# Shaping a nanobody against a FadR family regulator

The target is a FadR family transcriptional regulator from Bacillaceae. The binding site is a mostly helical surface with both charged and hydrophobic side chains.

Target sequence: MDSPKPNSKVFIEIVNRIREMISHDGLQPGDKIPSERELSERLKAGRSSIREALRALELLGLIETRRGEGTFLKDFRNHHLVELLGTFILKDGQAKGDVLLTKEWLEKESLRTILDTGISMEAIQDSLAAREFRTVDSFLRELIHHSGNLLAGKIWYILSQYGAMVEKAVLMDDEKMEECVGLVNCLLEKQEDEMWEFYYKLKT

Starting nanobody: QVQLQESGGGLVQAGGSLRLSCAASGSVSSKNQMGWYRQAPGKQREFVAISTGGLVLTAGSVKGRFTISRDNAKNTVYLQMNSLEPEDTAVYYCNVYKSEQDYWGQGTQVTVSA

Folding the sequences together gives this model.
């Protein structure tokens, strides 16, 4: 009887090849992924291995199959599976605290990056004045997005989903709006010490 | 309900100044956002300046030239517009945000001639 094979290396390799194909072909969320058969031919891999890789990607919510139309790339932000996994990860009180602290670290470093680089704030000013942010986190999300570090934004988003299981969303009331205006003005004027004061008021 | 009445618009030569006023009737606190937007012909309405809680936010295109101020005793917001340029020509609207609703004035025309 054969012992367990190192199947995980083959599986991971196929997933990596699919990622490379997505990048090479310039595929965006909503775009069609080649069929199972086409991928098997392109990647020179067995169809059963391709099928398992696609099934795993679909389970994770990274692709979806639409009946009669094919398989499509999904926007990562719409993955409810991330929230479900949080119920298993957040059983420990230490883990809950670590999530919130790490979320805060990413917010602070994103703000520091904006201070250092002087990124345009025009779109954020417009949205803020128009009251388009319903929660404090939605405002912070836009700030982090404009800091230019895409990975930090994705990690922050995952942490915010877990944080929503721990704490209620902070709504954008008049007081929080004042703190957001203060924060944006400090970023524009490069007033770091005052910026932190507004940031901490926003978080309480 | 909040009702808004703008005044102070008109025709002015480039480099000139105007002061817009907007009186609010009804219950408006210093914590409620009050401000000014403008809409030039063929363009979307755009943010000019807002005041909330003693802090102000001013659009980059008019920063240093336009100043928003507020008289809470008279329930009135002002827009002092200096160094006016033809590009500032627009209908200027007063806005109040209260109780998750926007209230708008009728608008006052500002025309800046070359």
């Amino acid at each position: 009887m054969d012992s367990p094979k190192p199947n995980s290396k083959v599986f991971i390799e196929i997933v990596n090849r699919i990622r490379e194909m997505i990048s090479h072909d310039g595929l965006q969320p909503g775009d069609k992924i080649p069929s199972e058969r086409e991928l098997s031919e392109r990647l020179k891999a067995g169809r059963s291995s391709i099928r398992e890789a696609l099934r795993a990607l679909e389970l994770l919510g990274l692709i979806e199959t639409r009946r009669g139309e094919g398989t499509f790339l999904k926007d990562f932000r719409n993955h409810h599976l991330v929230e479900l996994l949080g119920t298993f990860i957040l059983k420990d009180g230490q883990a809950k605290g670590d999530v919130l602290l790490t979320k805060e670290w990413l917010e602070k470093e994103s703000l520091r990056t904006i201070l250092d680089t002087g990124i345009s704030m025009e779109a954020i000013q417009d949205s803020l004045a128009a009251r388009e942010f319903r929660t404090v986190d939605s405002f912070l999300r836009e700030l982090i997005h404009h800091s230019g570090n895409l990975l930090a934004g994705k990690i922050w988003y995952i942490l915010s989903q877990y944080g929503a299981m721990v704490e209620k969303a902070v709504l954008m009331d008049d007081e929080k709006m004042e703190e957001c205006v203060g924060l944006v003005n400090c970023l524009l004027e490069k007033q770091e010490d005052e910026m932190w004061e507004f940031y901490y008021k926003l978080k309480t | 309900q909040v009702q808004l009445q703008e005044s102070g618009g008109g025709l002015v030569q480039a480099g000139g100044s105007l002061r817009l006023s907007c009186a609010a009737s009804g219950s408006v606190s210093s914590k409620n956002q009050m401000g000014w937007y403008r809409q030039a012909p063929g363009k979307q309405r755009e943010f000019v300046a807002i005041s909330t809680g003693g802090l102000v936010l001013t659009a980059g295109s008019v920063k240093g030239r336009f100043t928003i101020s507020r008289d809470n005793a008279k329930n009135t917001v002002y827009l002092q517009m200096n160094s006016l340029e033809p590009e500032d020509t627009a209908v200027y609207y007063c806005n109040v945000y209260k109780s998750e609703q926007d209230y708008w004035g009728q608008g006052t025309q500002v025309t800046v001639s070359a």

The site spans target residues Gln125 to Arg131 and Asp174 to Asn185, plus Phe198. Numbering is sequential along each chain, with no antibody scheme: here, positions up to 114 are the nanobody's and higher ones the target's. Every structure and effect on binding comes from computation, not experiment. Each variant is made from the best design so far, which only a better one replaces.

## CDR2 and its neighboring loops

Do Leu55Arg, Leu57Asp and Tyr97Leu together tend to improve or spoil binding?

Result: They are predicted to spoil it badly. Originally, Leu55 rests against Glu178, Val181 and Phe198, Leu57 against Gln125, and Tyr97 against Arg131. The variant cannot be placed reliably, perhaps because two charges replace hydrophobic packing.

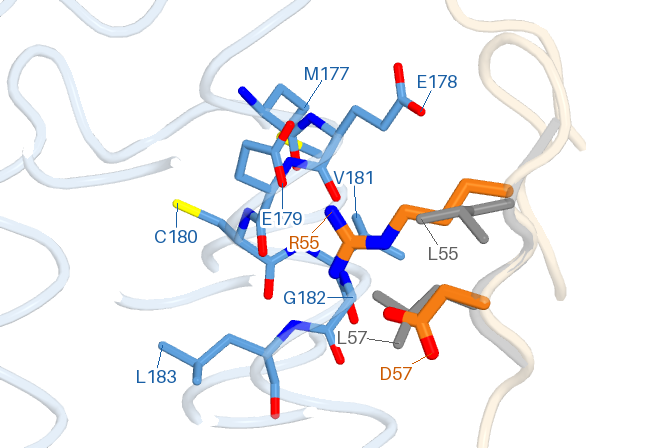
Leu55Arg and Leu57Asp overlaid on the earlier pose near target Glu178 and Val181, with old side chains gray, new ones orange and target residues blue. These views use one predicted model apiece and draw its polar contacts as dashes; the text counts only contacts that most of the models share.

Do Lys31Arg and Leu55Trp improve or worsen binding?

Result: They worsen it in the model. Arg31 keeps the salt bridge to Glu178, while Trp55 leaves Glu178 and Val181 for Gly182, Asn185 and Glu194, retaining Phe198. Gln33 and Ile50 lose contacts with Ala129, suggesting that the nanobody shifts to fit the added bulk.

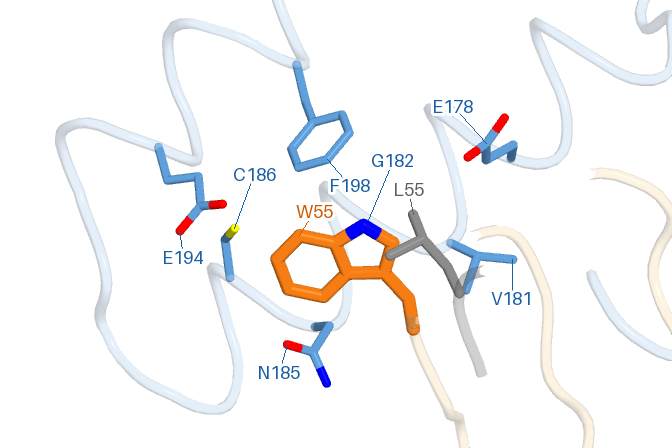
Leu55Trp near target Val181, Asn185, Glu194 and Phe198.

In what direction, if any, do Ile50Thr and Gly53Thr move binding?

Result: Sharply downward, by prediction. Ile50 originally lies against Ala129 and Gly53 grazes Glu178. The variant has no dependable pose, so contacts cannot explain the drop.

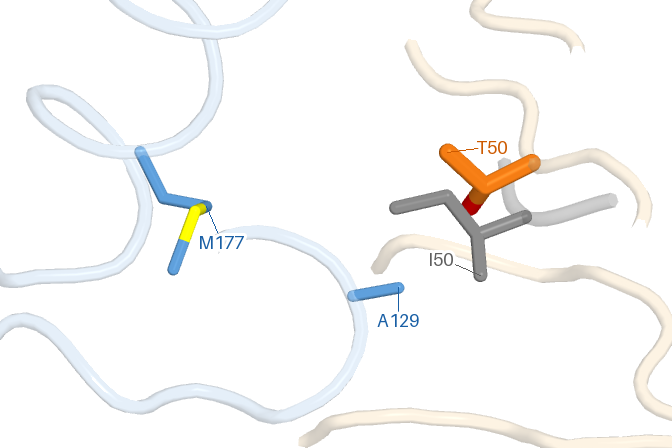
Ile50Thr beside target Ala129 and Met177.

Does Leu57Phe tend to help or spoil binding?

Result: It tends to spoil predicted binding. Leucine contacts Gln125, and phenylalanine adds Leu128, Val181, Val184 and Asn185. The extra contacts do not explain the loss, though a rigid ring may fit awkwardly here.

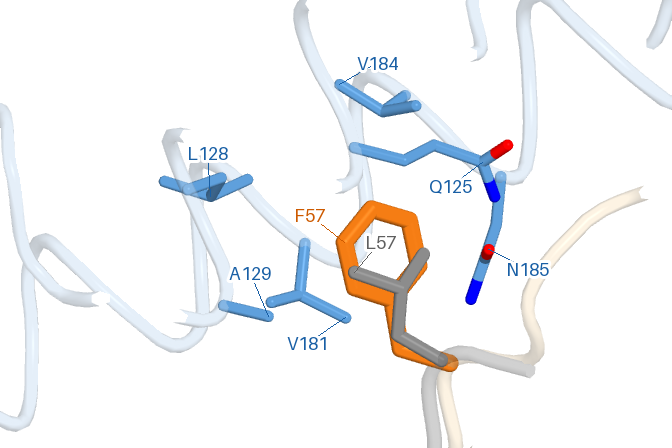
Leu57Phe among target Gln125, Leu128, Val181, Val184 and Asn185.

Do Leu57Val and Thr58Leu improve or worsen binding?

Result: They worsen it greatly, the model predicts. Both original residues meet Gln125, Leu57 by packing and Thr58 through a backbone hydrogen bond. No convincing pose emerges afterward, and neither mutation can be blamed alone.

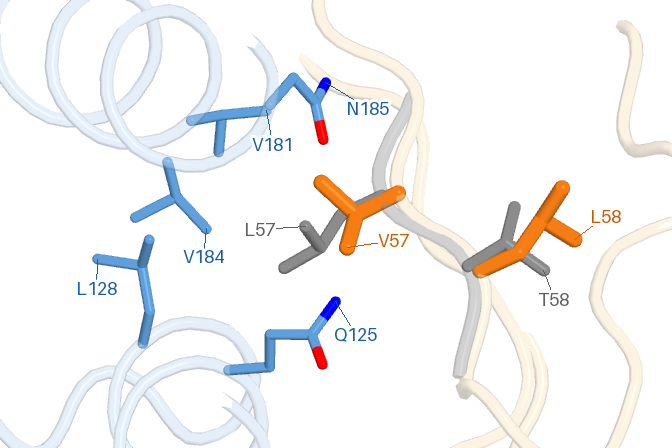
Leu57Val and Thr58Leu overlaid on the earlier pose near target Gln125 and Leu128.

Which way, if any, does Leu57Glu move binding?

Result: Steeply downward in the prediction, with no reliable pose. Leucine sits against Gln125, near the hydrophobic Leu128 and Val181, where burying a carboxylate is probably costly.

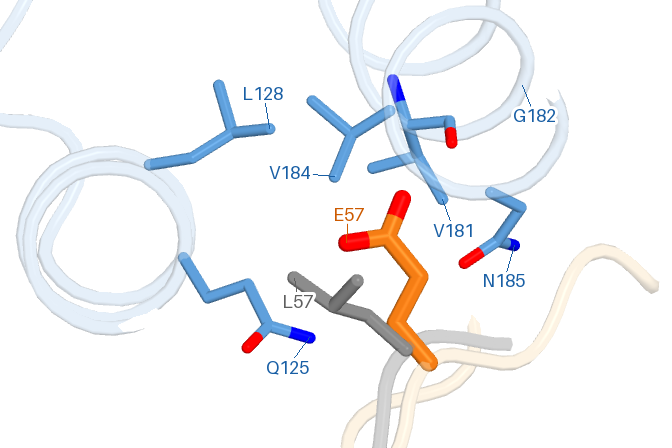
Leu57Glu overlaid on the earlier pose near target Gln125, Leu128 and Val181.

Do Ile50Trp and Tyr97Phe tend to improve or spoil binding?

Result: They are expected to spoil it severely. Ile50 normally meets Ala129 and Tyr97 meets Arg131, but this variant's placement is uncertain. Tryptophan may crowd Ala129, although losing the tyrosine hydroxyl could also matter.

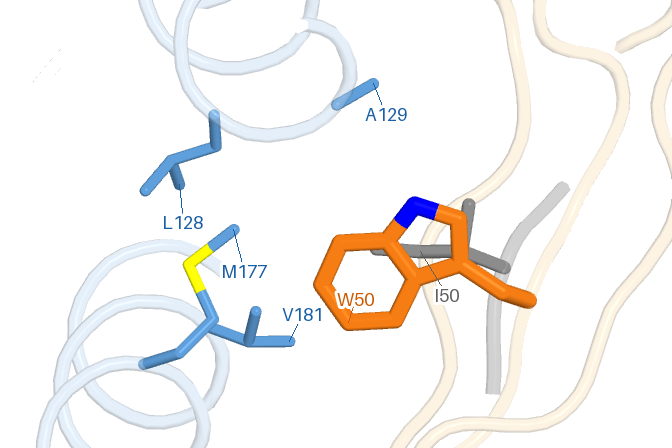
Ile50Trp near target Leu128, Ala129, Met177 and Val181.

## Around the target's Glu178 helix

Does Gly54Arg improve or worsen binding?

Result: It greatly improves predicted binding, giving a new best design so far. Glycine has no steady contact, whereas arginine meets Glu178 through packing, a salt bridge and a backbone hydrogen bond. Thr52 and Gly53 also gain hydrogen bonds to Glu178, so the benefit may come from a better seated loop as well as from charge.

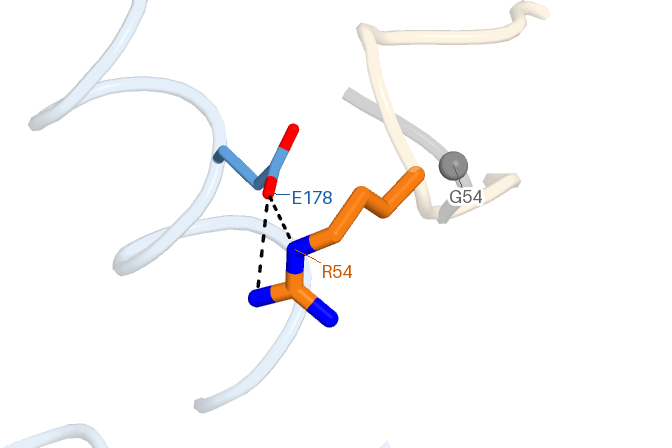
Gly54Arg beside target Glu178.

In what direction, if any, do Leu55Gln and Leu57Met move binding?

Result: Upward in the model, and both are carried forward with Arg54. Gln55 keeps leucine's partners and adds Gly182, while Met57 reaches beyond Gln125 to Leu128, Ala129 and Val181. Arg54 gains a salt bridge to Glu179, and Thr52 loses its hydrogen bond to Glu178. Flexible methionine plausibly suits the hydrophobic patch, but the credit belongs to the pair.

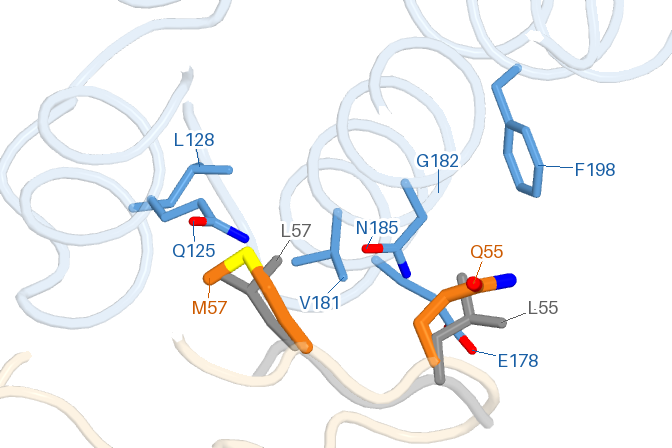
Leu55Gln and Leu57Met near target Gln125, Leu128, Val181 and Phe198.

Do Asn32Lys, Arg54Lys and Glu100Asp tend to help or spoil binding?

Result: They seem to do neither in the prediction. Lys32 turns a glancing contact with Asp174 into a salt bridge. Lys54 loses arginine's salt bridges but keeps its packing and backbone bond to Glu178, and position 100 still has no steady partner. Gains and losses may cancel.

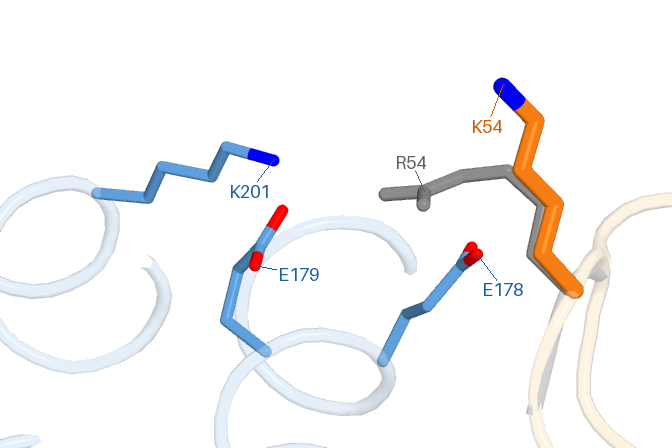
Arg54Lys near target Glu178, Glu179 and Lys201.

Do Gly53Lys, Arg54His and Glu100Asp improve or worsen binding?

Result: Neither; the computed effect looks neutral. Lys53 gains a backbone hydrogen bond to Glu178, and Asp100 brushes Arg134. His54 keeps the packing and backbone bond, shedding both the salt bridges and a possible repulsion from Lys201. This suggests that those bridges are replaceable.

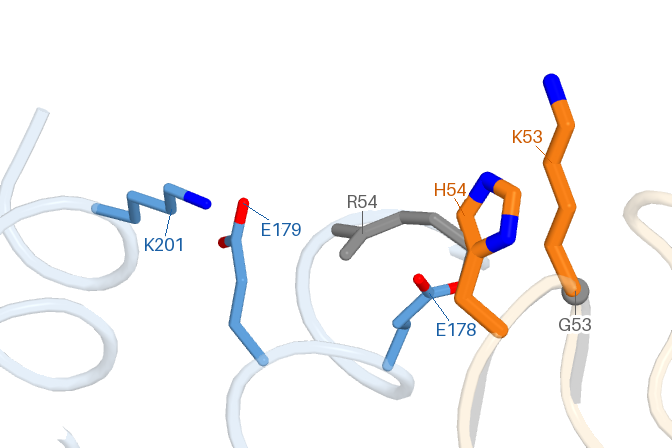
Gly53Lys and Arg54His near target Glu178, Glu179 and Lys201.

Which way, if any, do Arg54Tyr and Gln55Val move binding?

Result: Downward, by prediction. Tyr54 holds onto Glu178 without salt bridges, and the shorter Val55 loses Gly182 and Phe198. Since other variants tolerate losing those bridges, the reduced reach at 55 is a plausible cause, though it is not isolated.

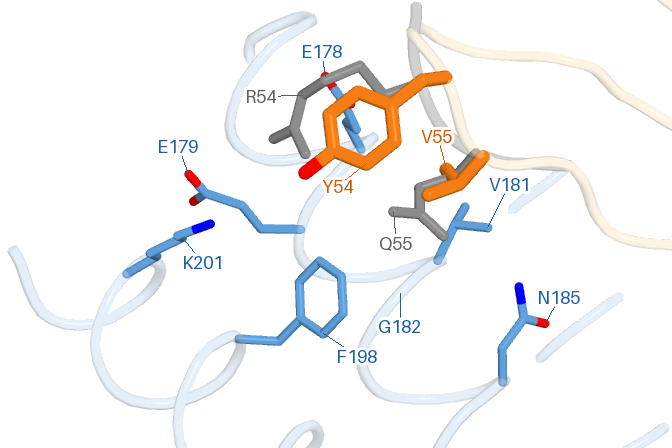
Arg54Tyr and Gln55Val near target Glu178, Val181, Gly182 and Phe198.

Does Val56Met tend to improve or spoil binding?

Result: Apparently neither, in the model. Both residues hydrogen bond to Asn185 through the backbone, which probably explains why the swap matters little.

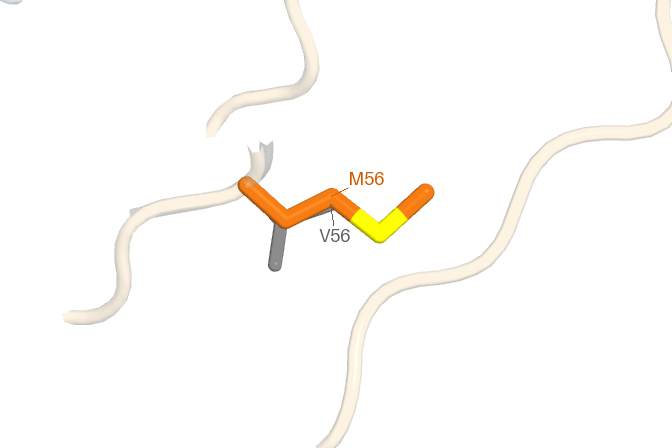
Val56Met, with no target residue close enough to be drawn.

## Across the target's Ala129, Arg131 and Asp174

Do Asn32Phe, Ile50Val and Gly53Val improve or worsen binding?

Result: They worsen computed binding by a wide margin. Phe32 loses a light touch on Asp174, and the smaller Val50 scarcely reaches Ala129. Thr52, Val53 and Gln55 gain hydrogen bonds to Glu178, while Arg54 trades its salt bridge there for one to Glu175. Looser packing at Ala129 may contribute to the drop.

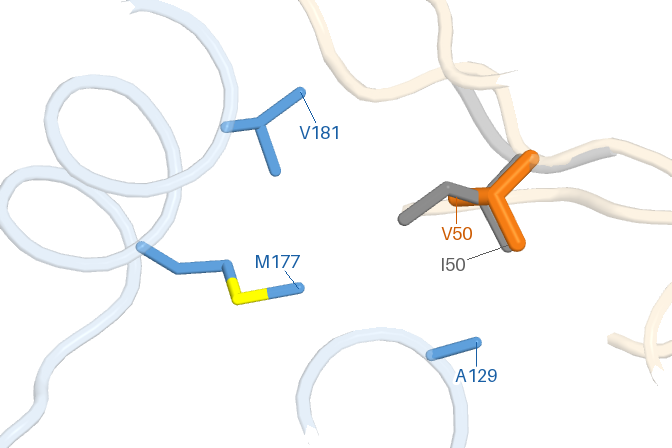
Ile50Val near target Ala129, Met177 and Val181.

In what direction, if any, does Thr52Arg move binding?

Result: Strongly downward in the model. Threonine rests on Glu178; arginine adds Met177 and a salt bridge to Asp174, but brings its positive charge close to Arg131. Although Asp102 gains a salt bridge to Arg131, Gln33 loses its hydrogen bond there, and Arg54 loses contacts with Glu178 and Glu179. Repulsion and crowding probably outweigh the gains.

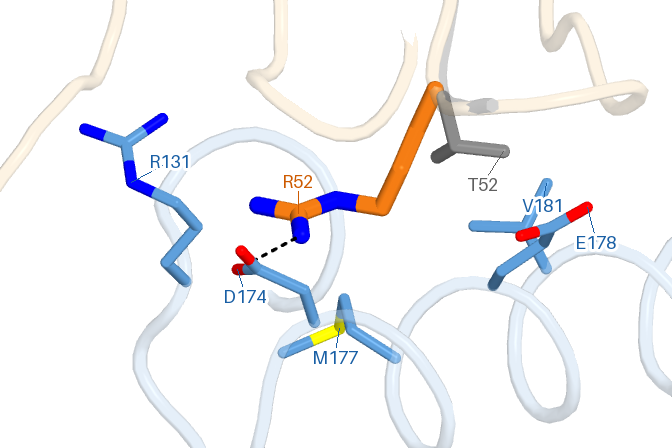
Thr52Arg among target Arg131, Asp174, Met177 and Glu178.

Do Thr52Ile, Arg54Lys and Thr58Val tend to help or spoil binding?

Result: They are predicted to help, and all three join the best design so far. Ile52 extends threonine's packing from Glu178 to Asp174, Met177 and Val181. Lys54 retains only the backbone bond to Glu178, and position 58 just skims Gln125 before and after. Gln55 gains a hydrogen bond to Asn185, while Lys63 loses its salt bridge to Glu189. Uncharged packing at 52 is a likely contributor, though no variant tests it alone.

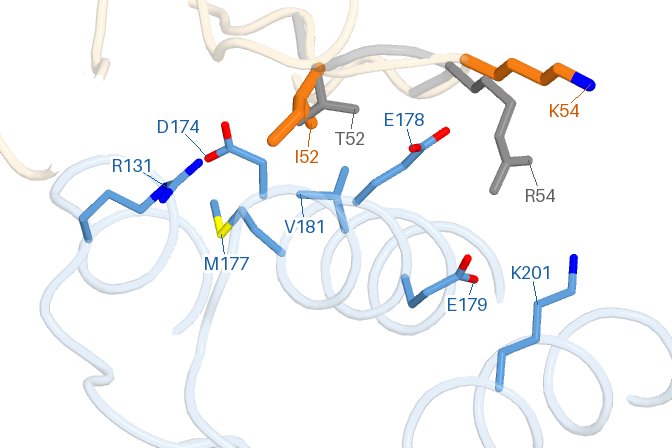
Thr52Ile and Arg54Lys near target Asp174, Met177, Glu178 and Val181.

Do Val58Leu and Tyr97Leu improve or worsen binding?

Result: They worsen predicted binding. Position 58 still grazes Gln125 and position 97 still lies against Arg131, so the contacts offer no explanation. A flat aromatic ring may suit arginine better than leucine does.

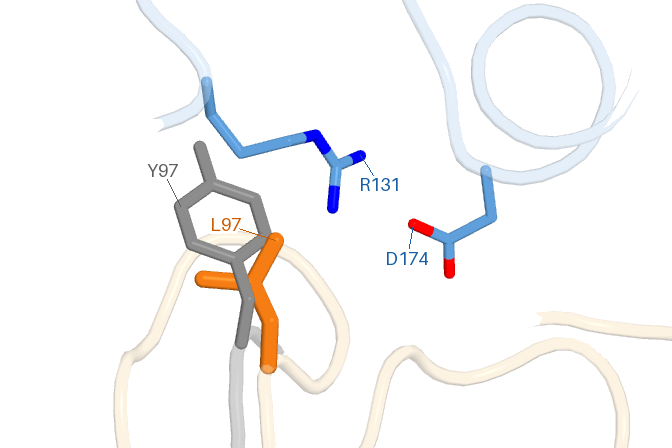
Tyr97Leu near target Arg131 and Asp174.

## What this target wants from a binder

The best design overall carries Thr52Ile, Gly54Lys, Leu55Gln, Leu57Met and Thr58Val. Its interface is confidently modelled, and its predicted binding is far better than the starting nanobody's.

Final sequence: QVQLQESGGGLVQAGGSLRLSCAASGSVSSKNQMGWYRQAPGKQREFVAISIGKQVMVAGSVKGRFTISRDNAKNTVYLQMNSLEPEDTAVYYCNVYKSEQDYWGQGTQVTVSA

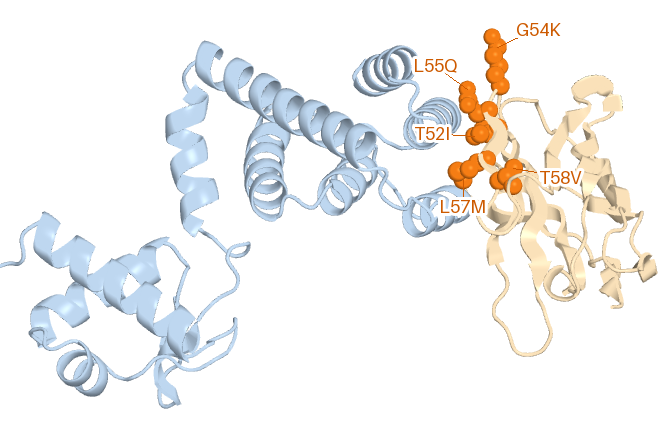
The whole final complex, with the target pale blue, the nanobody pale orange and side chains that differ from the start as orange spheres.

The predictions favor a CDR2 fitted closely along the target's Glu178 and Val181. They point to a medium hydrophobic side chain at nanobody position 52, glutamine at 55 to reach Phe198 and Asn185, and a flexible hydrophobic one at 57. At 54, replacing glycine brings a backbone hydrogen bond to Glu178, and arginine, lysine and histidine all appear workable. Position 56 also binds through its backbone and accepts valine or methionine.

Around that core, the predictions favor keeping Ile50 against Ala129 and Tyr97 against Arg131, though both are changed only alongside other mutations. Lys31, Asn32, Gln33 and Tyr37 supply polar contacts, and Phe47 adds packing on Ala129. The changes to avoid, on this computed evidence, are an acid or a rigid ring at 57, arginine at 52, and probably a very bulky or short side chain at 55.